Biochemist: What surface does this minibinder cover on its target, deoxycytidylate deaminase?

Target: MGFASLAATMSKDSTQVGAAIIGPGGEIRMTGYNGPPQRVEDRPERRERPAKYLYASHAEANAIAFAARNGIRTENCTMYVTHHPCSSCAKSIIQAGIRCVVIGSGTTSMPSEEFEAARQMFVEADVKIAKP

Starting binder: SRLEEEQRRNEALMRFVKNQALMFRENRVGEDEAEEFIRAILKELRVSEEMAERLIRLLRRLMRARSREEVERIYRESLREYREEMRRRRQ

Predicted starting complex, target first:
């Protein structure tokens, strides 16, 4: 969990979320934090609600996207994330071949249905859910 | 062997530093902030002082690179140098 928490400190968002991808051998492969995509202007008003729901990318999605850009395999990896993934990130995590998600104590302000759906998809896809 | 395990770990760390540098550059994270983050990660991993300083020197070079191609070139050069040192240690 320490790596995901460290990654969260890099976020300029009012809610700082961090993620870390750990290989099957225990090696750290990538980190990510929430914020607008690269080259998308990071305006102060876009860090606040409601605009941030449109412009900011989630830490999980950013970590996976950067892994893809750099040829980093995510298959059979574990993701540590400071906050419970939403349904959208759960889909990305599953499709990246991540087999375990270690979820910290943070919760974003999304509807509870997002988190319920995420948990259900993880169970169905045989993605282990753990706490630190 | 212990030396082989050490080498695999350190090469994975070199790869990690290169990949994080690419992300930091794309997100326009400053060199000092990038260094602070990587030092914190290496401390969590309990990396030796010698190897930690090597990885930070690598990070600085990568952050100062003028292009993605130069980042990859610097990384490959550093990896070759490290592998050569490890070969000498096995003899």
């Amino acid at each position: 969990m320490g790596f995901a928490s460290l990654a969260a400190t890099m976020s300029k968002d009012s809610t700082q979320v961090g993620a870390a991808i750990i290989g099957p051998g225990g090696e750290i492969r990538m980190t990510g934090y929430n914020g607008p995509p690269q080259r998308v202007e990071d305006r102060p008003e876009r860090r606040e609600r409601p605009a941030k729901y449109l412009y900011a990318s989630h830490a999980e999605a950013n970590a996976i996207a950067f892994a893809a850009r750099n040829g980093i395999r995510t298959e059979n990896c574990t993701m540590y994330v400071t906050h419970h993934p939403c349904s959208s990130c759960a889909k990305s995590i599953i499709q990246a071949g991540i087999r375990c998600v270690v979820i910290g104590s943070g919760t974003t302000s999304m509807p509870s249905e997002e988190f319920e759906a995420a948990r259900q998809m993880f169970v169905e896809a045989d993605v282990k859910i753990a706490k630190p | 062997s212990r030396l082989e395990e050490e080498q695999r770990r350190n090469e994975a760390l070199m790869r990690f530093v290169k990949n994080q540098a690419l992300m930091f550059r794309e997100n326009r994270v400053g060199e000092d902030e990038a260094e602070e983050f990587i030092r914190a990660i290496l401390k969590e991993l309990r990396v030796s002082e010698e190897m930690a300083e090597r990885l930070i020197r690598l990070l600085r070079r990568l952050m100062r690179a003028r292009s993605r191609e130069e980042v990859e070139r610097i990384y490959r050069e550093s990896l070759r140098e490290y592998r050569e040192e490890m070969r000498r240690r096995r003899q």

Structural biologist: Mainly through its first two helices, it covers the target's N-terminal helix (Phe3, Leu6, Met10), a strand (Arg29 to Tyr33), a second helix (Phe66, Arg69, Asn70) and nearby loops. The structures are modeled, so every effect on binding is a prediction.

Biochemist: In the binder's first helix, Phe16 lies against target Ile28, Arg29, Met30 and Thr31, and Asn19 against target Ile72. How does F16M/N19V rank against the start?

Structural biologist: Far below it in predicted binding, with no reliable pose. Either mutation could be responsible. The start remains our working design.

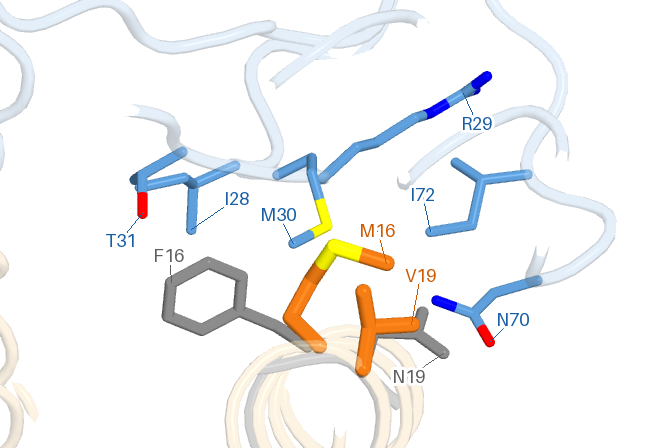
F16M/N19V overlaid on the starting pose near target Ile28 to Thr31, Asn70 and Ile72, with old side chains gray, new ones orange and target residues blue. Dashes in these pictures mark polar contacts in a single prediction; the text follows the consensus of the predictions, so the two can differ.

Biochemist: Binder Glu26 forms salt bridges with target Arg39 and Arg69, while Phe37, in the second helix, meets target Leu6, Ala7, Met10 and Thr31. Should I prioritize E26R/F37W?

Structural biologist: No, predicted binding falls. The pose changes, leaving Arg26 without a lasting partner and Trp37 against target Glu27. Charge repulsion and extra bulk are both plausible causes.

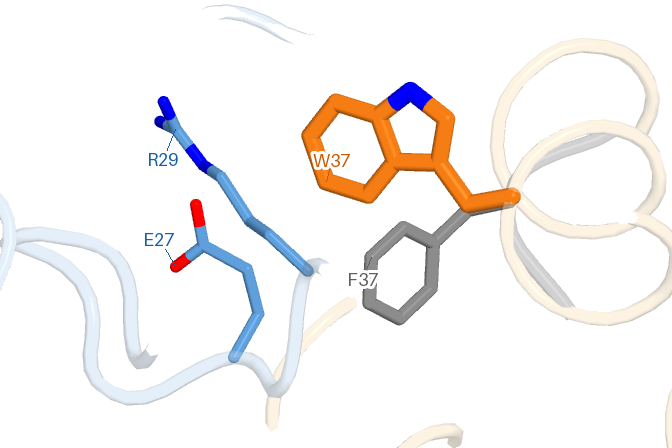
F37W near target Glu27 and Arg29, with the old binder overlaid on the mutant's pose.

Biochemist: Binder Gln20 hydrogen-bonds to target Thr31, including its backbone, and Ala40 touches target Leu6. Does Q20F/A40I raise, lower or preserve binding?

Structural biologist: It lowers it sharply in the prediction, and no dependable pose emerges. Phenylalanine cannot make those hydrogen bonds, and isoleucine may crowd the target's helix.

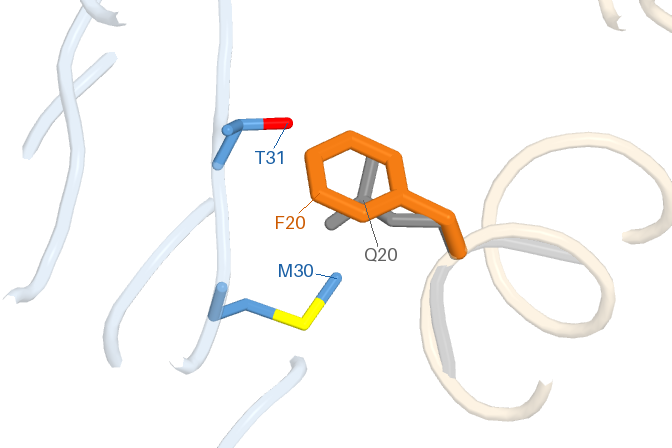
Q20F overlaid on the starting pose beside target Met30 and Thr31.

Biochemist: Binder Asn27 hydrogen-bonds to target Tyr33, and Arg68, in the fourth helix, to target Asn70. Is N27W/R68H likely to be stickier?

Structural biologist: No, predicted binding is about unchanged. Trp27 rests on target Tyr33 and Asn62, while His68 only grazes Asn70. New packing may offset the lost hydrogen bonds.

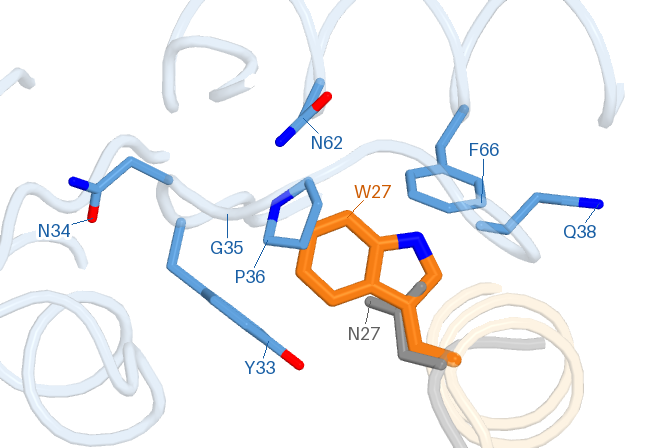
N27W near target Tyr33, Asn62 and Phe66.

Biochemist: Is F16M alone, replacing the ring over target Ile28 to Thr31, a gain-of-affinity mutation?

Structural biologist: No, predicted affinity drops steeply, without a trustworthy pose. So this mutation does the damage even without N19V. Flexible methionine probably cannot replace a broad, rigid ring.

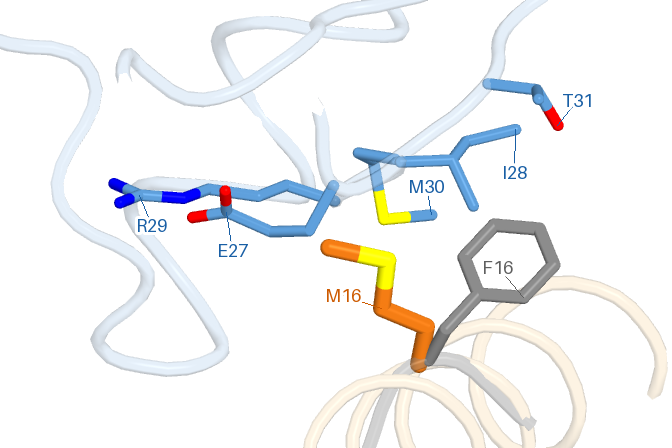
F16M overlaid on the starting pose beside target Glu27 to Thr31.

Biochemist: Binder Phe24 contacts target Met10, and Glu44 target Phe3. If I drop F24L/E44M, would I miss a better binder?

Structural biologist: No, computed binding declines. Met44 reaches target Gly2, Phe3 and Leu6, but Leu24 hardly meets Met10, and binder Phe16 loses target Met30 and Thr31. The gain at one spot apparently cannot cover the losses elsewhere.

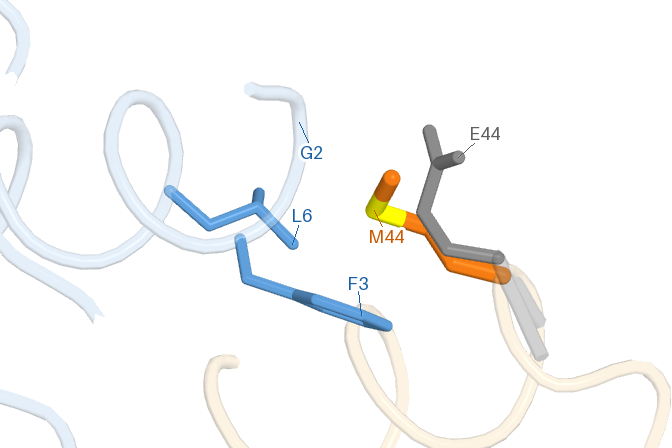
E44M beside target Gly2, Phe3 and Leu6.

Biochemist: Where does F16P/N27I rank, replacing the ring on the target's strand and the hydrogen bond to target Tyr33?

Structural biologist: Far below the working design in predicted binding, with no credible pose. Proline removes the ring and may distort the helix, though Ile27 could contribute.

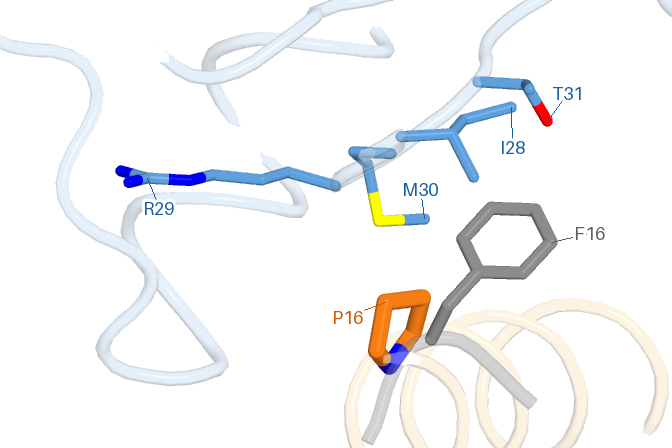
F16P overlaid on the starting pose beside target Ile28 to Thr31.

Biochemist: Glu33, in the binder's second helix, leans on target Met10. Does E33R deserve priority?

Structural biologist: Yes, predicted binding rises, and this becomes the working design. Arg33 keeps the Met10 contact and hydrogen-bonds to target Thr9, including its backbone. Its reach and hydrogen-bond donors likely explain the gain.

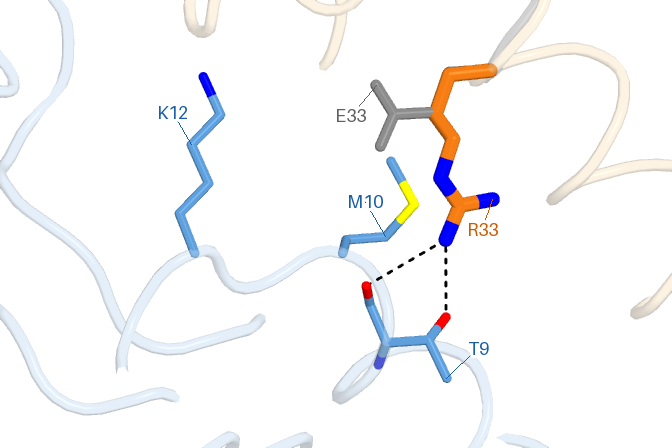
E33R near target Thr9, Met10 and Lys12.

Biochemist: What does R33G do to binding, removing that side chain from target Thr9 and Met10?

Structural biologist: It lowers it, by prediction. Gly33 holds no stable contact, which supports a role for arginine's interactions. Glycine may also loosen the helix.

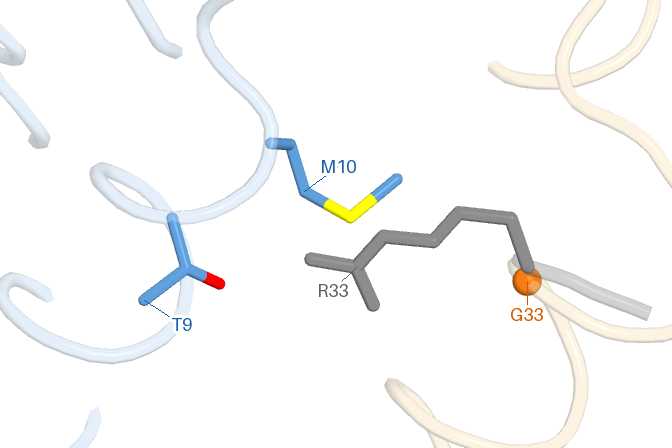
R33G beside target Thr9 and Met10.

Biochemist: Binder Asn27 now hydrogen-bonds to target Tyr33 and Gln38, and Ala40 sits against target Leu6. Would N27L/A40G be stickier?

Structural biologist: Yes, it is predicted to be, and both mutations join the working design. Leu27 nestles against target Tyr33, Gln38 and Phe66, Gly40 just brushes Leu6, and binder Asn19 gains a backbone hydrogen bond with target Asn70. Leucine plausibly suits those aromatic neighbors, but neither mutation is isolated.

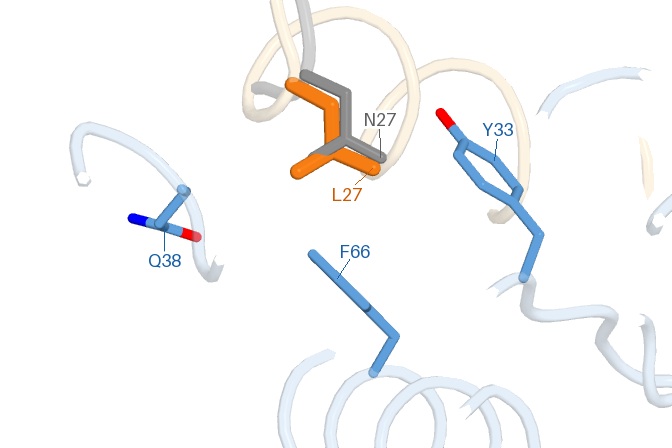
N27L among target Tyr33, Gln38 and Phe66.

Biochemist: Does F16Y/F24D gain affinity, altering the rings on the target's strand and on target Met10?

Structural biologist: No, predicted affinity falls steeply. Tyr16 keeps the strand contacts, but Asp24 finds no steady partner, and the bond from binder Asn19 to target Asn70 disappears. A short, charged side chain probably suits Met10 poorly; the tyrosine may cost something too.

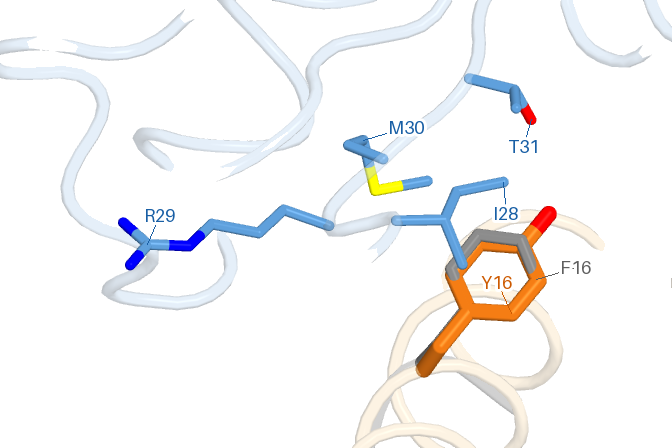
F16Y against target Ile28 to Thr31.

Biochemist: Binder Arg68 hydrogen-bonds to target Asn70 and the backbone of target Arg69. Would dropping R68K mean missing a better binder?

Structural biologist: No, it is predicted to bind about the same, so arginine stays. Lys68 only skims Arg69, suggesting those hydrogen bonds add little.

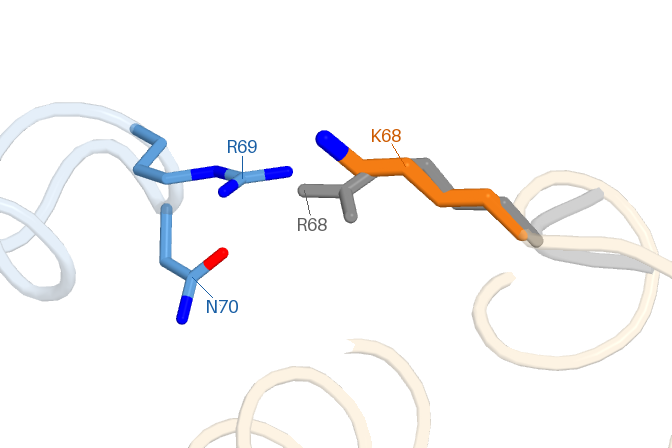
R68K near target Arg69 and Asn70.

Biochemist: How should I rank F24L/E44N, at the contacts with target Met10 and Phe3?

Structural biologist: Far below the working design, as modeled. Asn44 still meets Phe3, but Leu24 scarcely reaches target Met10 and Tyr33, and binder Ala12 loses target Glu27. Leucine may again be too small, though it never appears alone.

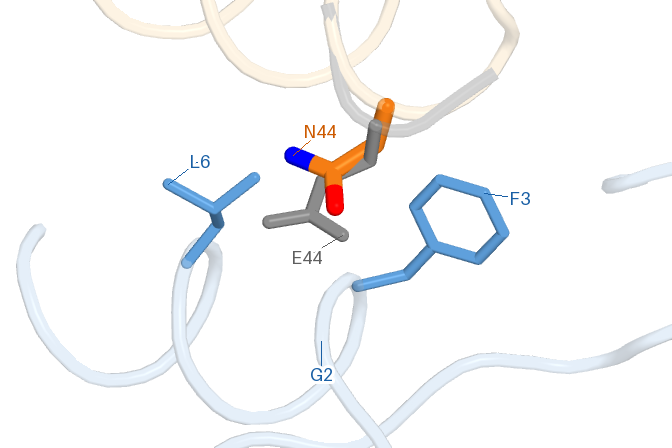
E44N near target Gly2, Phe3 and Leu6.

Biochemist: Binder Phe16 covers the target's strand, and Leu27 meets target Tyr33, Gln38 and Phe66. Is F16Y/L27I one to prioritize?

Structural biologist: No, predicted binding falls a long way. Ile27 keeps the same partners, but Tyr16 loses target Thr31, and hydrogen bonds to target Arg69 and Asn70 vanish. Both tyrosine mutants fare badly, hinting that the hydroxyl fits poorly, though each carries another mutation.

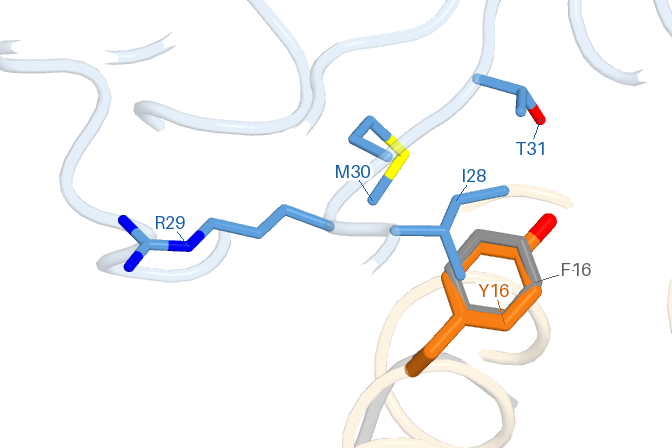
F16Y beside target Ile28 to Thr31.

Biochemist: Binder Glu26 pairs with target Arg39 and Arg69, hydrogen-bonds to target Gln38 and touches Phe66 there; Leu45 contacts target Phe3. Which way does E26L/L45A move binding?

Structural biologist: It raises predicted binding, giving a new working design. Leu26 lies against Gln38 and Phe66, Ala45 still touches Phe3, and binder Glu44 picks up target Gly2. Nonpolar packing may outweigh the salt bridges, which pay a price in shedding water, but the credit could belong to either mutation.

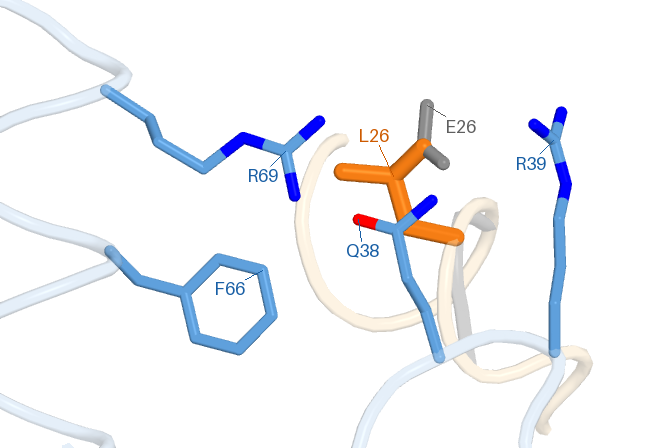
E26L among target Gln38, Arg39, Phe66 and Arg69.

Biochemist: Binder Leu27 sits on target Tyr33, Gln38 and Phe66, and Glu44 on target Gly2 and Phe3. Should L27Y/E44D be stickier?

Structural biologist: No, it is expected to be far less sticky. Tyr27 retains those partners, Asp44 keeps only Phe3, and binder Asn19 and Phe24 lose target Asn70 and Met10, respectively. Bulk alone is a doubtful explanation, since tryptophan at 27 appears tolerated earlier; the shorter aspartate may matter.

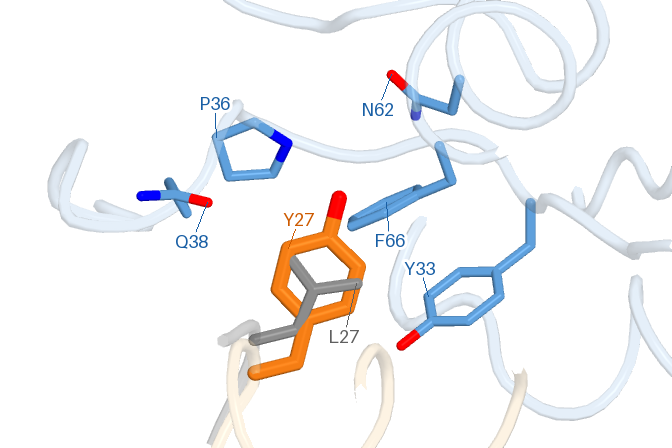
L27Y near target Tyr33, Gln38 and Phe66.

Biochemist: Does F16Q, exchanging the ring over target Ile28 to Thr31 for an amide, improve affinity?

Structural biologist: No, it greatly reduces predicted affinity, and the pose is uncertain. Polar, flexible glutamine presumably cannot supply the flat nonpolar face.

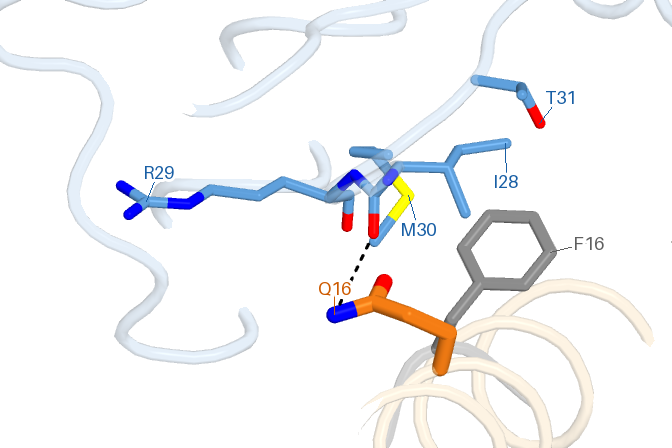
F16Q overlaid on the working design's pose beside target Ile28 to Thr31.

Biochemist: With binder Phe16 on that strand and Leu26 on target Gln38 and Phe66, would I miss a better binder by dropping F16L/L26V?

Structural biologist: No, predicted binding declines. Val26 keeps its partners and adds target Arg69, but Leu16 reaches only target Ile28 and Arg29, and binder Ile41 loses Ile28. Leucine seems to cover too little of the strand, although valine's share is unresolved.

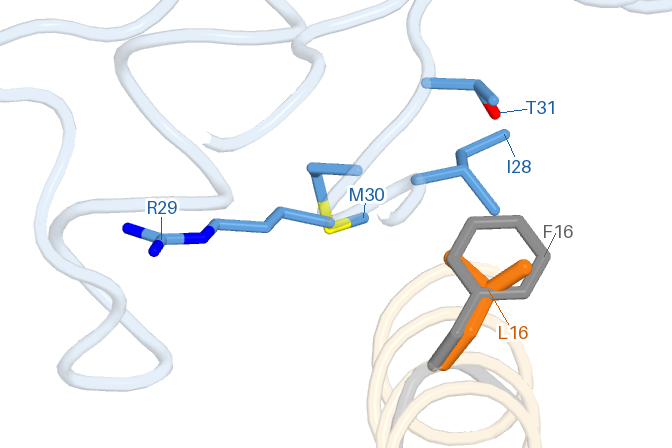
F16L beside target Ile28 to Thr31.

Biochemist: Which design is best overall?

Structural biologist: The one carrying E26L/N27L/E33R/A40G/L45A. It is predicted to bind far better than the start, with a confidently modeled interface.

Final binder: SRLEEEQRRNEALMRFVKNQALMFRLLRVGEDRAEEFIRGILKEARVSEEMAERLIRLLRRLMRARSREEVERIYRESLREYREEMRRRRQ

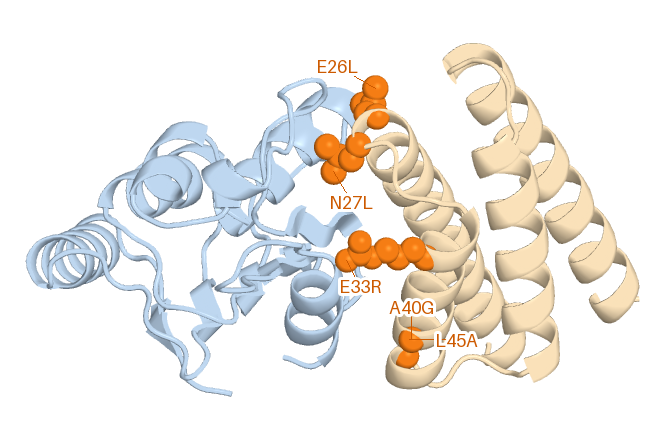
The final complex, with the target pale blue, the binder pale orange and side chains that differ from the start as orange spheres.

Biochemist: So what does this target want from a binder?

Structural biologist: The predictions favor phenylalanine at binder position 16, spanning target Ile28 to Thr31, with Gln20 hydrogen-bonding to Thr31 alongside. Against the target's N-terminal helix, they favor Phe24, Phe37 and Ile41 for nonpolar packing, and Arg33 donating hydrogen bonds to target Thr9. Around target Tyr33, Gln38 and Phe66, they favor leucines at binder positions 26 and 27, which arrive together with small residues at 45 and 40. Binder position 68 seems more forgiving.

They argue most clearly against replacing Phe16 or stripping away Arg33. On evidence from paired mutations only, they also disfavor shrinking Phe24, replacing Glu44, adding bulk at binder positions 20, 37 or 40, and placing a positive charge at 26, near the target's arginines.